The target is a bacterial HicA family toxin from a type II toxin-antitoxin system.

Target sequence: MTKSRKLLDRIRNNPKAVSFDDLDKALRDCGFTRRQPRGGSSHYFYTYGEQTLSVPYKRPYVREIYVKHALALIEQAMEEDV

Starting minibinder sequence: SEEELRETERKIAAILQKISEVGKKLLKAFDELEASSSKRERKELKERIKELFAREDELAKELAELLIEEERLEQ

Modelled complex:
């Protein structure tokens, strides 16, 4: 929990320098389920309730637009918890 | 203004819903691709997947712009 908050804060503070591994951990720690379809590209899919996003794998950093997208969904998921 | 902020937040919610709909279509298309043995059908599914990823990328760009505007309006 404390480690997950520190990770989220780091991602929020610098969305241009977020590795795939860090973003993947942040999404899964918040309850998103990861899936990588067979025969697909280098995209990973994350689902939480009715929300679904894809994240294209890229090194050293995921494209900022996908990081900001993931952050927006994480914030939504945290607001929907009872 | 507060009206501008609420409108921007409505647009963000709408964009997030659209992106989720594209993601569901992508997962369905991948499931259909895995189940298909037709060379023609598989080619058509791969083209549809490419188009859906392009749409998702455009929506993600629109979302990024709206998030910047939201931040500006919250100051």
């Amino acid at each position: 929990m404390t480690k997950s908050r520190k990770l989220l804060d780091r991602i929020r503070n610098n969305p241009k320098a977020v590795s795939f591994d860090d973003l993947d951990k942040a999404l899964r720690d918040c309850g998103f389920t990861r899936r990588q379809p067979r025969g697909g590209s280098s995209h990973y899919f994350y689902t939480y309730g009715e929300q679904t996003l894809s994240v294209p794998y890229k090194r050293p950093y995921v494209r900022e637009i996908y990081v900001k997208h993931a952050l927006a969904l994480i914030e939504q998921a945290m607001e929907e918890d009872v | 203004s507060e009206e501008e902020l609420r409108e921007t937040e409505r647009k963000i919610a709408a964009i997030l819903q659209k992106i989720s709909e594209v993601g569901k279509k992508l997962l369905k298309a991948f499931d259909e691709l895995e189940a298909s043995s037709s060379k023609r059908e598989r080619k058509e599914l791969k083209e549809r997947i490419k188009e859906l990823f392009a749409r998702e990328d455009e929506l993600a760009k629109e979302l990024a712009e709206l998030l910047i505007e939201e931040e500006r309006l919250e100051q």

Every structure described here, and every gain, loss or tie, is computed rather than measured.

The first mutant is p.Leu27Met, in helix 1 of the binder, where the leucine rests against the target's Arg35 and Phe45. It is predicted to diminish binding relative to the starting design, which remains the running best. Methionine keeps the Phe45 contact but trades Arg35 for target Thr52. The more flexible chain may fit less snugly in this version of the interface.

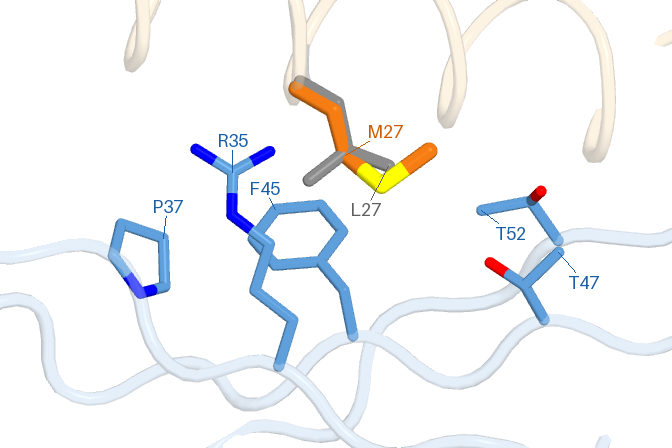
The p.Leu27Met site, with the old side chain in gray, the new one in orange, and target Arg35, Pro37, Phe45, Thr47 and Thr52 in blue. Throughout, dashed lines are the polar contacts of just the one model drawn; the text counts only contacts that most of the models share.

One turn along helix 1, p.Phe30Val replaces a ring that lies against Pro37 and Gly40 in a target loop and Phe45 on a target strand. The calculation strongly disfavors it. The mutant cannot be placed reliably on the target, so its contacts are unknown. Valine is probably too short to span loop and strand, and it is also a poor helix former.

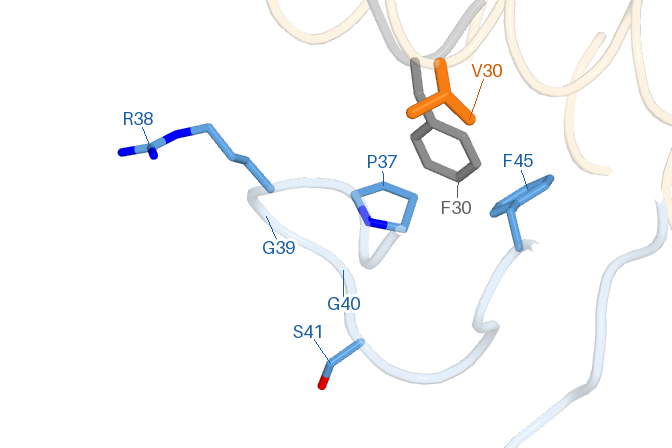
Binder p.Phe30Val beside target Pro37, Gly39, Gly40 and Phe45.

With p.Leu27Phe, an aromatic ring takes the place of the leucine that meets target Arg35 and Phe45. This mutant is far less likely to bind, by the model. No dependable bound arrangement emerges. Both residues are hydrophobic, so shape is the likelier problem: a broad, rigid ring may not fit where leucine does.

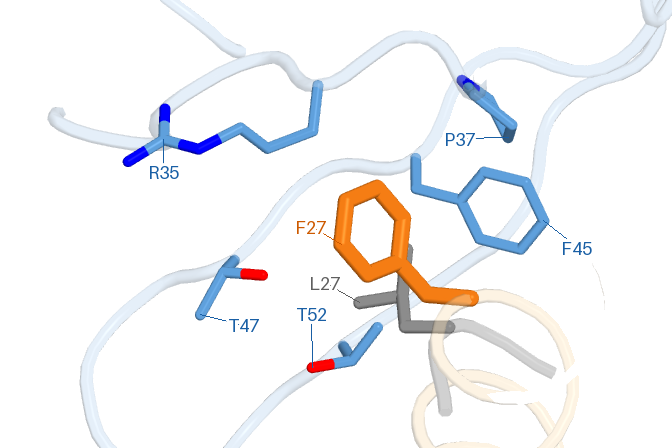
Mutation p.Leu27Phe with target Arg35, Phe45 and Thr52.

In helix 2, p.Glu56Phe changes a glutamate that hydrogen-bonds to both the backbone and the side chain of target Ser54. The mutation is disfavored by the calculation. The new ring touches target Leu53, Ser54, Tyr66 and His69, but the hydrogen bonds are gone. Binder Asp57 also loses its salt bridge to target Arg63, and binder Ala60 leaves target Ile65. The added packing apparently fails to repay these losses.

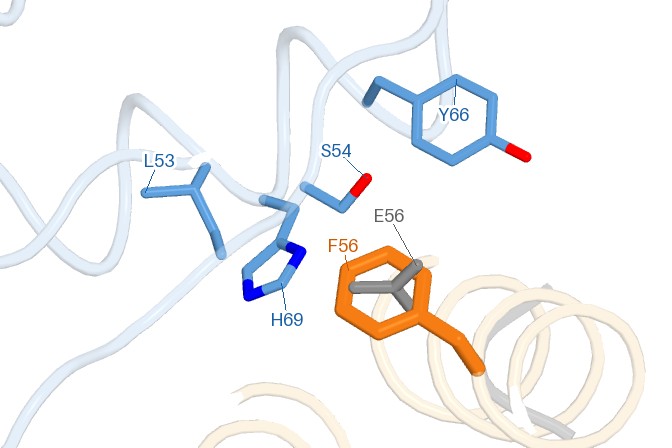
Binder p.Glu56Phe among target Leu53, Ser54, Tyr66 and His69.

Next is p.Asp31Val, at a helix 1 aspartate that forms a salt bridge with target Arg35. It is predicted to diminish binding sharply. The model offers no trustworthy placement for the mutant. Valine cannot pair with arginine's positive charge, which suggests that the salt bridge matters, although valine's awkward fit in helices could contribute.

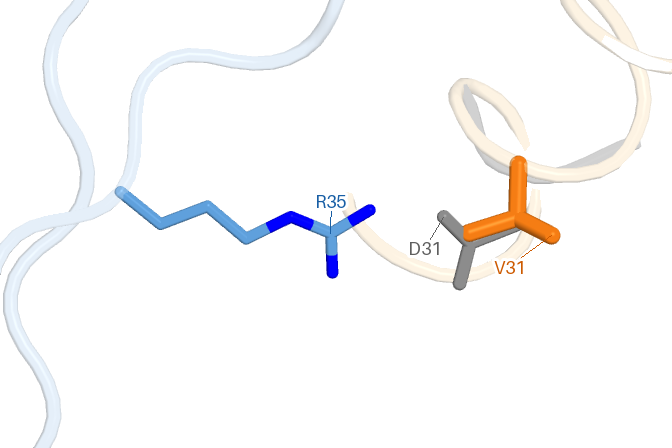
The p.Asp31Val mutant laid onto the earlier design's pose, with target Arg35.

Binder Phe53, in helix 2, sits against target His43 and Phe45, and p.Phe53His gives it a smaller, more polar ring. By the model, binding becomes much less likely. The complex is too uncertain for new contacts to be read. A flat ring alone seems insufficient here, perhaps because this patch needs a large nonpolar face.

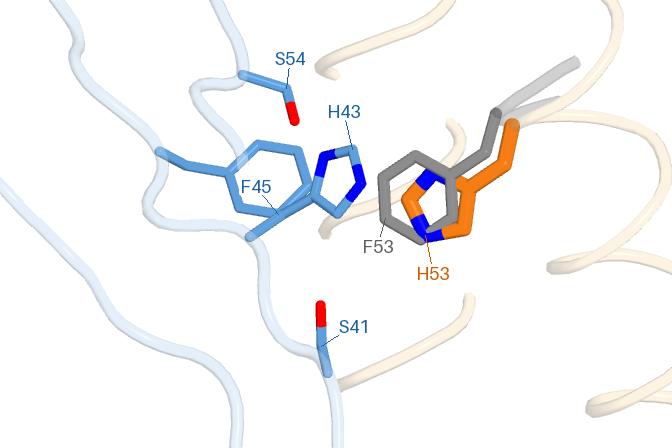
Mutation p.Phe53His near target Ser41, His43, Phe45 and Ser54.

The mutation p.Leu27Ile swaps the leucine beside target Arg35 and Phe45 for its isomer. The calculation disfavors the swap and does not settle on a bound structure. Size and hydrophobicity are essentially unchanged, so the cost plausibly comes from branching next to the backbone, which restricts how a side chain can project from a helix.

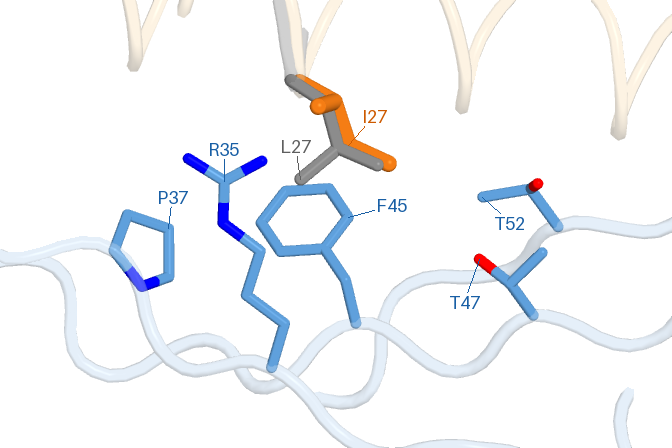
Target Arg35, Phe45 and Thr52 around binder p.Leu27Ile.

In p.Lys24Arg, the helix 1 lysine that pairs with target Glu50 becomes another positively charged residue. Predicted binding is about the same, and the mutation is not carried forward. Arginine keeps the salt bridge and adds a hydrogen bond to the backbone of Glu50. Either cation appears to serve, with no evident return from the extra bond.

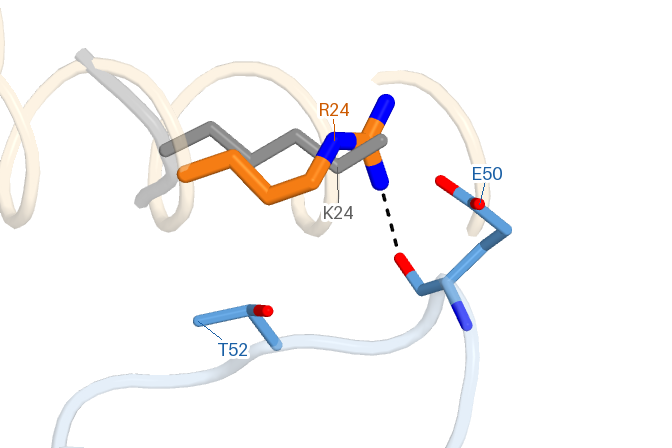
Binder p.Lys24Arg with target Glu50 and Thr52.

The mutant p.Phe53Val puts a small, branched side chain in place of the ring that contacts target His43 and Phe45. It is less likely to bind, by the model. Its position on the target is unresolved, but valine presumably lacks the reach to cover the two target rings.

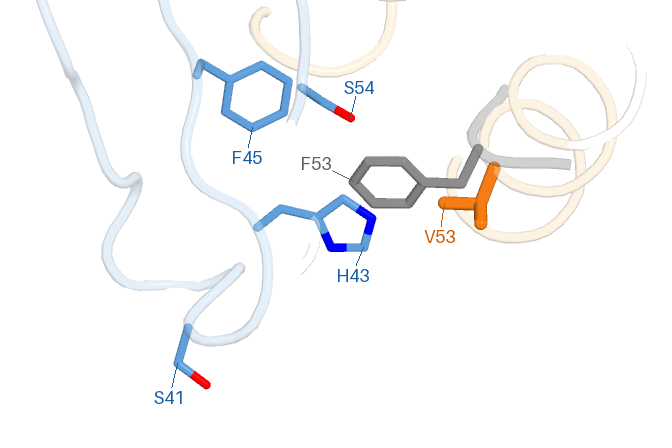
The p.Phe53Val site, showing target Ser41, His43, Phe45 and Ser54.

At the same position, p.Phe53Ile sets a somewhat longer aliphatic chain where phenylalanine meets target His43 and Phe45. This too is predicted to diminish binding. Isoleucine reaches His43 only, while binder Ser20 shifts a hydrogen bond from target Gln51 to the backbone of target Glu50. Hydrophobicity without the breadth of the ring seems inadequate.

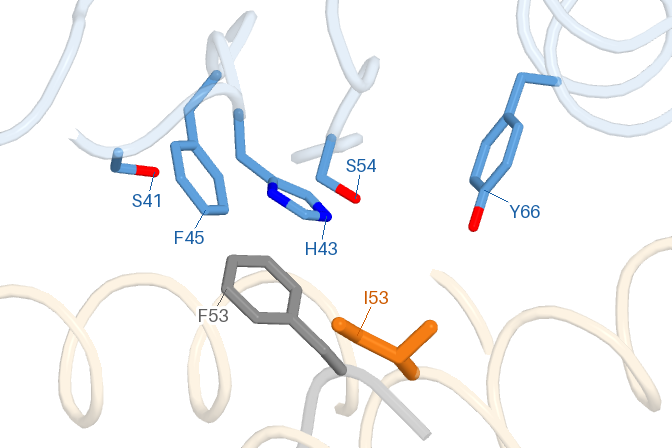
Mutation p.Phe53Ile alongside target His43, Phe45, Ser54 and Tyr66.

In helix 1, p.Gly23Ala adds a methyl group to a glycine that only grazes target Phe45 and Thr52. It is predicted to boost binding greatly, and this mutant becomes the running best. Alanine nestles against target Phe45, Thr52 and Leu53. Binder Lys24 now also touches Thr52, and binder Ser20 exchanges its hydrogen bond to target Gln51 for one to the Glu50 backbone. The methyl probably fills a gap over the target's strands, and replacing flexible glycine should also steady the helix.

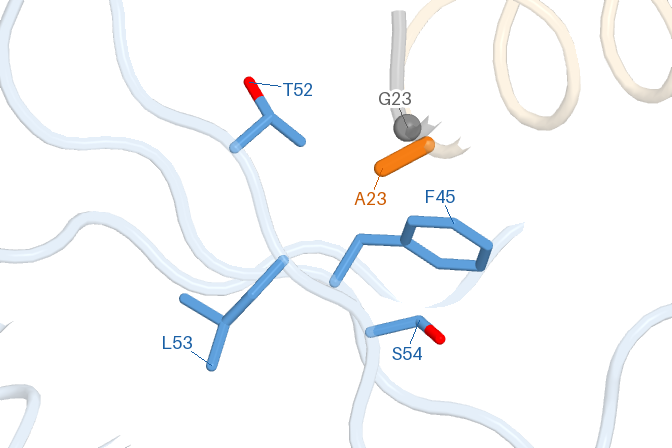
Binder p.Gly23Ala facing target Phe45, Thr52, Leu53 and Ser54.

With Ala23 in place, p.Leu27Val shortens a leucine that now contacts target Arg35, Pro37 and Phe45. The mutant is heavily disfavored by the calculation. Valine retains only Phe45. Binder Lys24 comes away from target Thr52, and binder Phe30 loses target Gly39 and Gly40 while picking up Ser41. A short chain branched near the backbone seems both to cover less surface and to unsettle its neighbors.

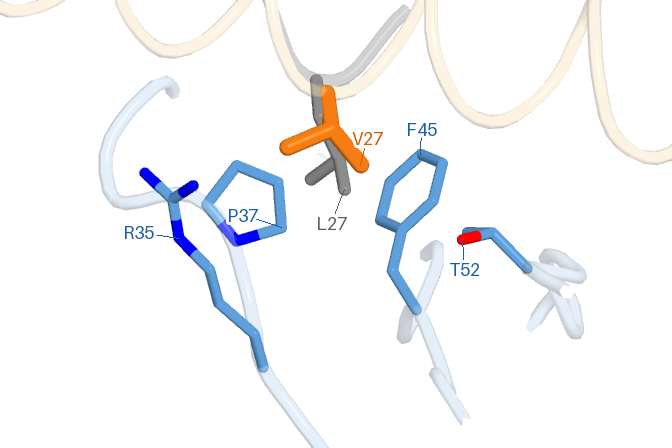
Mutation p.Leu27Val with target Arg35, Pro37, Phe45 and Thr52.

The mutation p.Phe53Met substitutes a long, flexible chain for the ring lying on target His43 and Phe45. The model makes it far less likely to bind than the running best. Methionine touches only His43. Binder Phe30 gains a contact with that histidine, but binder Ala23 loses target Phe45, and binder Glu56 loses its bond to the target Ser54 backbone. Together, the substitutions at position 53 suggest a need for a side chain that is at once broad, rigid and nonpolar.

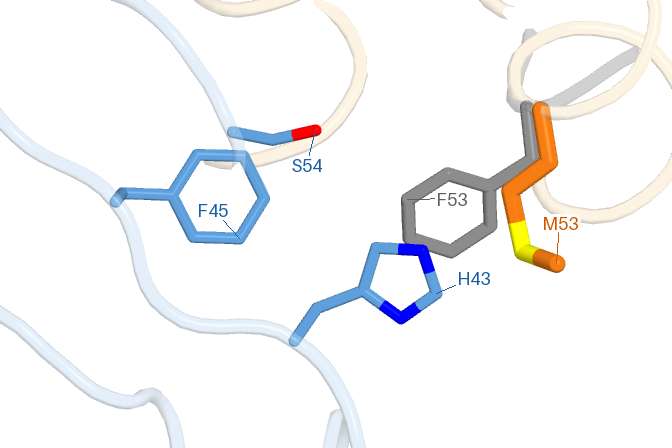
Target His43, Phe45 and Ser54 beside binder p.Phe53Met.

In p.Leu26Lys, a charged residue replaces a helix 1 leucine that leans on target Phe45. Binding is predicted to diminish steeply. Lysine still touches Phe45 and adds a hydrogen bond to target Ser54. However, binder Ala23 and Phe53 both lose Phe45, and binder Glu56 no longer bonds to the Ser54 backbone. Bringing a charge into this nonpolar cluster likely costs more than the new bond returns.

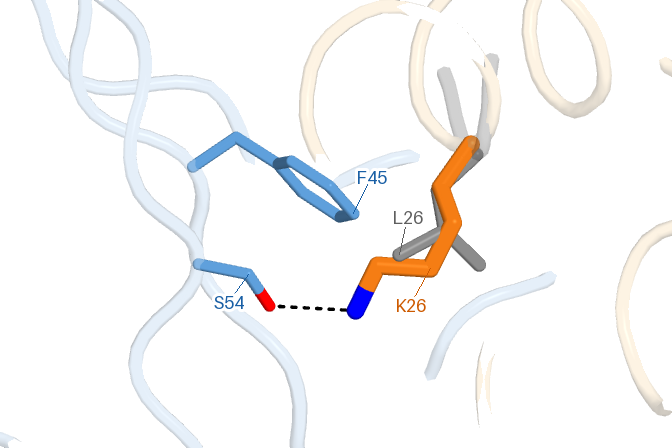
Binder p.Leu26Lys next to target Phe45 and Ser54.

The mutant p.Ile19Leu moves the branch point of a helix 1 side chain that touches target His69. The calculation favors it, and Leu19 joins Ala23 in the running best. Leucine contacts the same histidine, while binder Phe53 loses target Phe45 and binder Glu56 loses its bond to the target Ser54 backbone. These contacts do not explain the gain. Leucine's greater preference for helices is one possible cause.

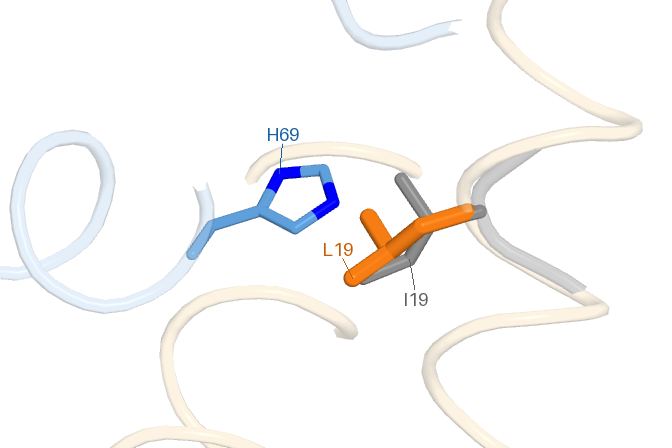
Mutation p.Ile19Leu with target His69.

Binder Ser20 hydrogen-bonds to the target backbone at Glu50 and Thr52 and lies against Gln51; p.Ser20His introduces a larger polar side chain there. The calculation finds little difference, so serine stays. Histidine keeps those interactions and adds a hydrogen bond to Thr52. Meanwhile binder Leu16 loses target Ala72, and binder Lys24 loses its Thr52 contact and its bond to the Glu50 backbone. The gains and losses may simply cancel.

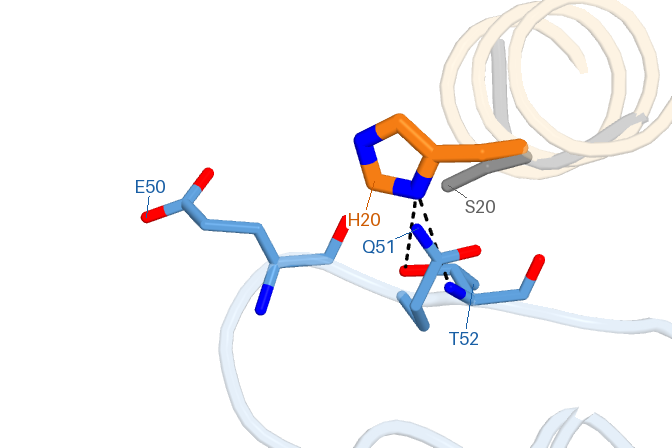
The p.Ser20His site with target Glu50, Gln51 and Thr52.

In helix 2, p.Leu63Gly removes a side chain that rests on target His69. This mutant is more likely to bind, by the model, and becomes the running best. Glycine only brushes target Ile65, but helix 1 makes new contacts. Binder Leu16 moves from target Ala72 and Leu73 to Ile65 and His69, and its backbone hydrogen-bonds to His69, while binder Leu19 lets go of that histidine. Removing bulk may allow the binder to settle differently against the target helix, outweighing glycine's usual cost to helix stability.

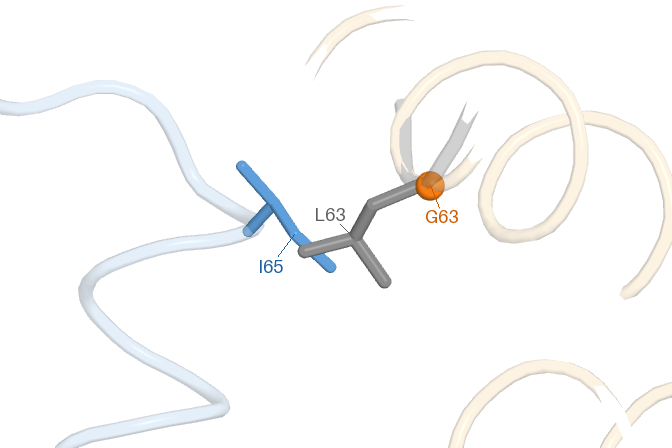
Mutation p.Leu63Gly near target Ile65, with the old binder laid onto the new pose.

With p.Phe30Met, a flexible chain replaces the ring that now covers target Pro37, Gly39, Gly40 and Phe45. The predicted effect is roughly neutral, and the running best keeps phenylalanine. Methionine reaches all the same residues. Set beside the valine mutant, this suggests that position 30 depends on nonpolar reach more than on aromaticity.

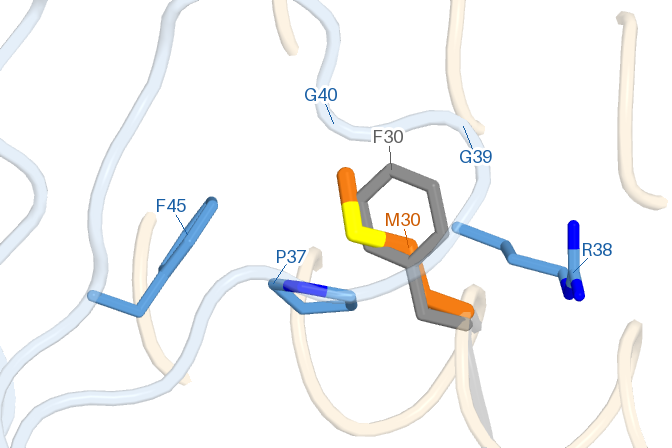
Binder p.Phe30Met against target Pro37, Gly39, Gly40 and Phe45.

The mutation p.Leu27Met returns in a binder carrying Leu19, Ala23 and Gly63, where Leu27 touches only target Phe45. This time predicted binding is essentially unchanged, and leucine is retained. Methionine contacts target Arg35, Phe45, Thr47 and Thr52, and the wider coverage may offset the cost of ordering a flexible chain. Since the same mutation is disfavored in the starting design, its effect appears to depend on the surrounding interface.

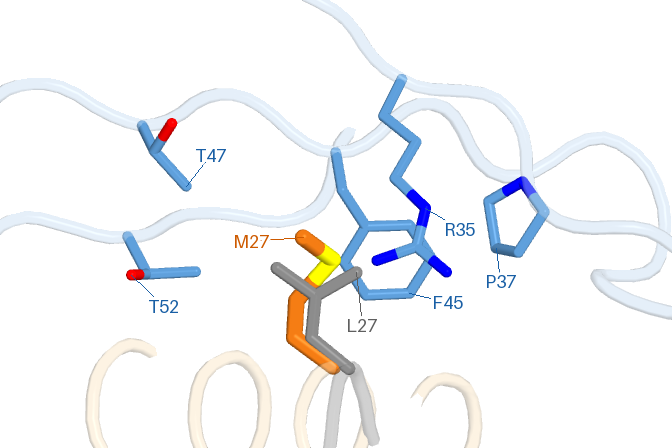
Mutation p.Leu27Met amid target Arg35, Pro37, Phe45, Thr47 and Thr52.

The best design overall is p.Ile19Leu + p.Gly23Ala + p.Leu63Gly. By the model, it is far more likely to bind than the starting design, and its interface is predicted with confidence.

Final minibinder sequence: SEEELRETERKIAAILQKLSEVAKKLLKAFDELEASSSKRERKELKERIKELFAREDELAKEGAELLIEEERLEQ

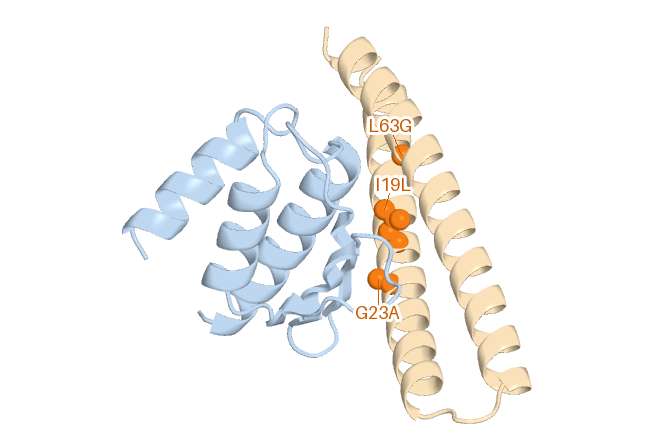
The whole final complex, with the target in pale blue, the binder in pale orange, and side chains that differ from the start as orange spheres.

The predictions favor a binder that surrounds target Phe45 with closely fitted nonpolar side chains: alanine at binder position 23, leucines at 26 and 27, phenylalanine or methionine at 30 to reach the target's Pro37 to Gly40 loop, and phenylalanine at 53, which also covers target His43. Methionine at 27 is tolerated only in some surroundings.

Around this core, the favored designs keep complementary polar residues. Binder Asp31 pairs with target Arg35, binder Glu56 hydrogen-bonds to target Ser54, lysine or arginine at 24 faces target Glu50, and serine or histidine at 20 bonds to the target backbone. The final model also has salt bridges from binder Asp57 and Glu71 to target Arg63 and Lys16, respectively, and binder Leu16, Ala60 and Leu67 lie along the target helix, though none of these is tested by mutation. Near that helix, the calculation prefers leucine to isoleucine at binder position 19 and glycine to leucine at 63.

The predictions argue against glycine at 23, lysine at 26, phenylalanine or a chain branched next to the backbone at 27, valine at 30, and smaller, more polar or more flexible substitutes for the ring at 53. They also disfavor trading the acidic residues at 31 and 56 for hydrophobic ones.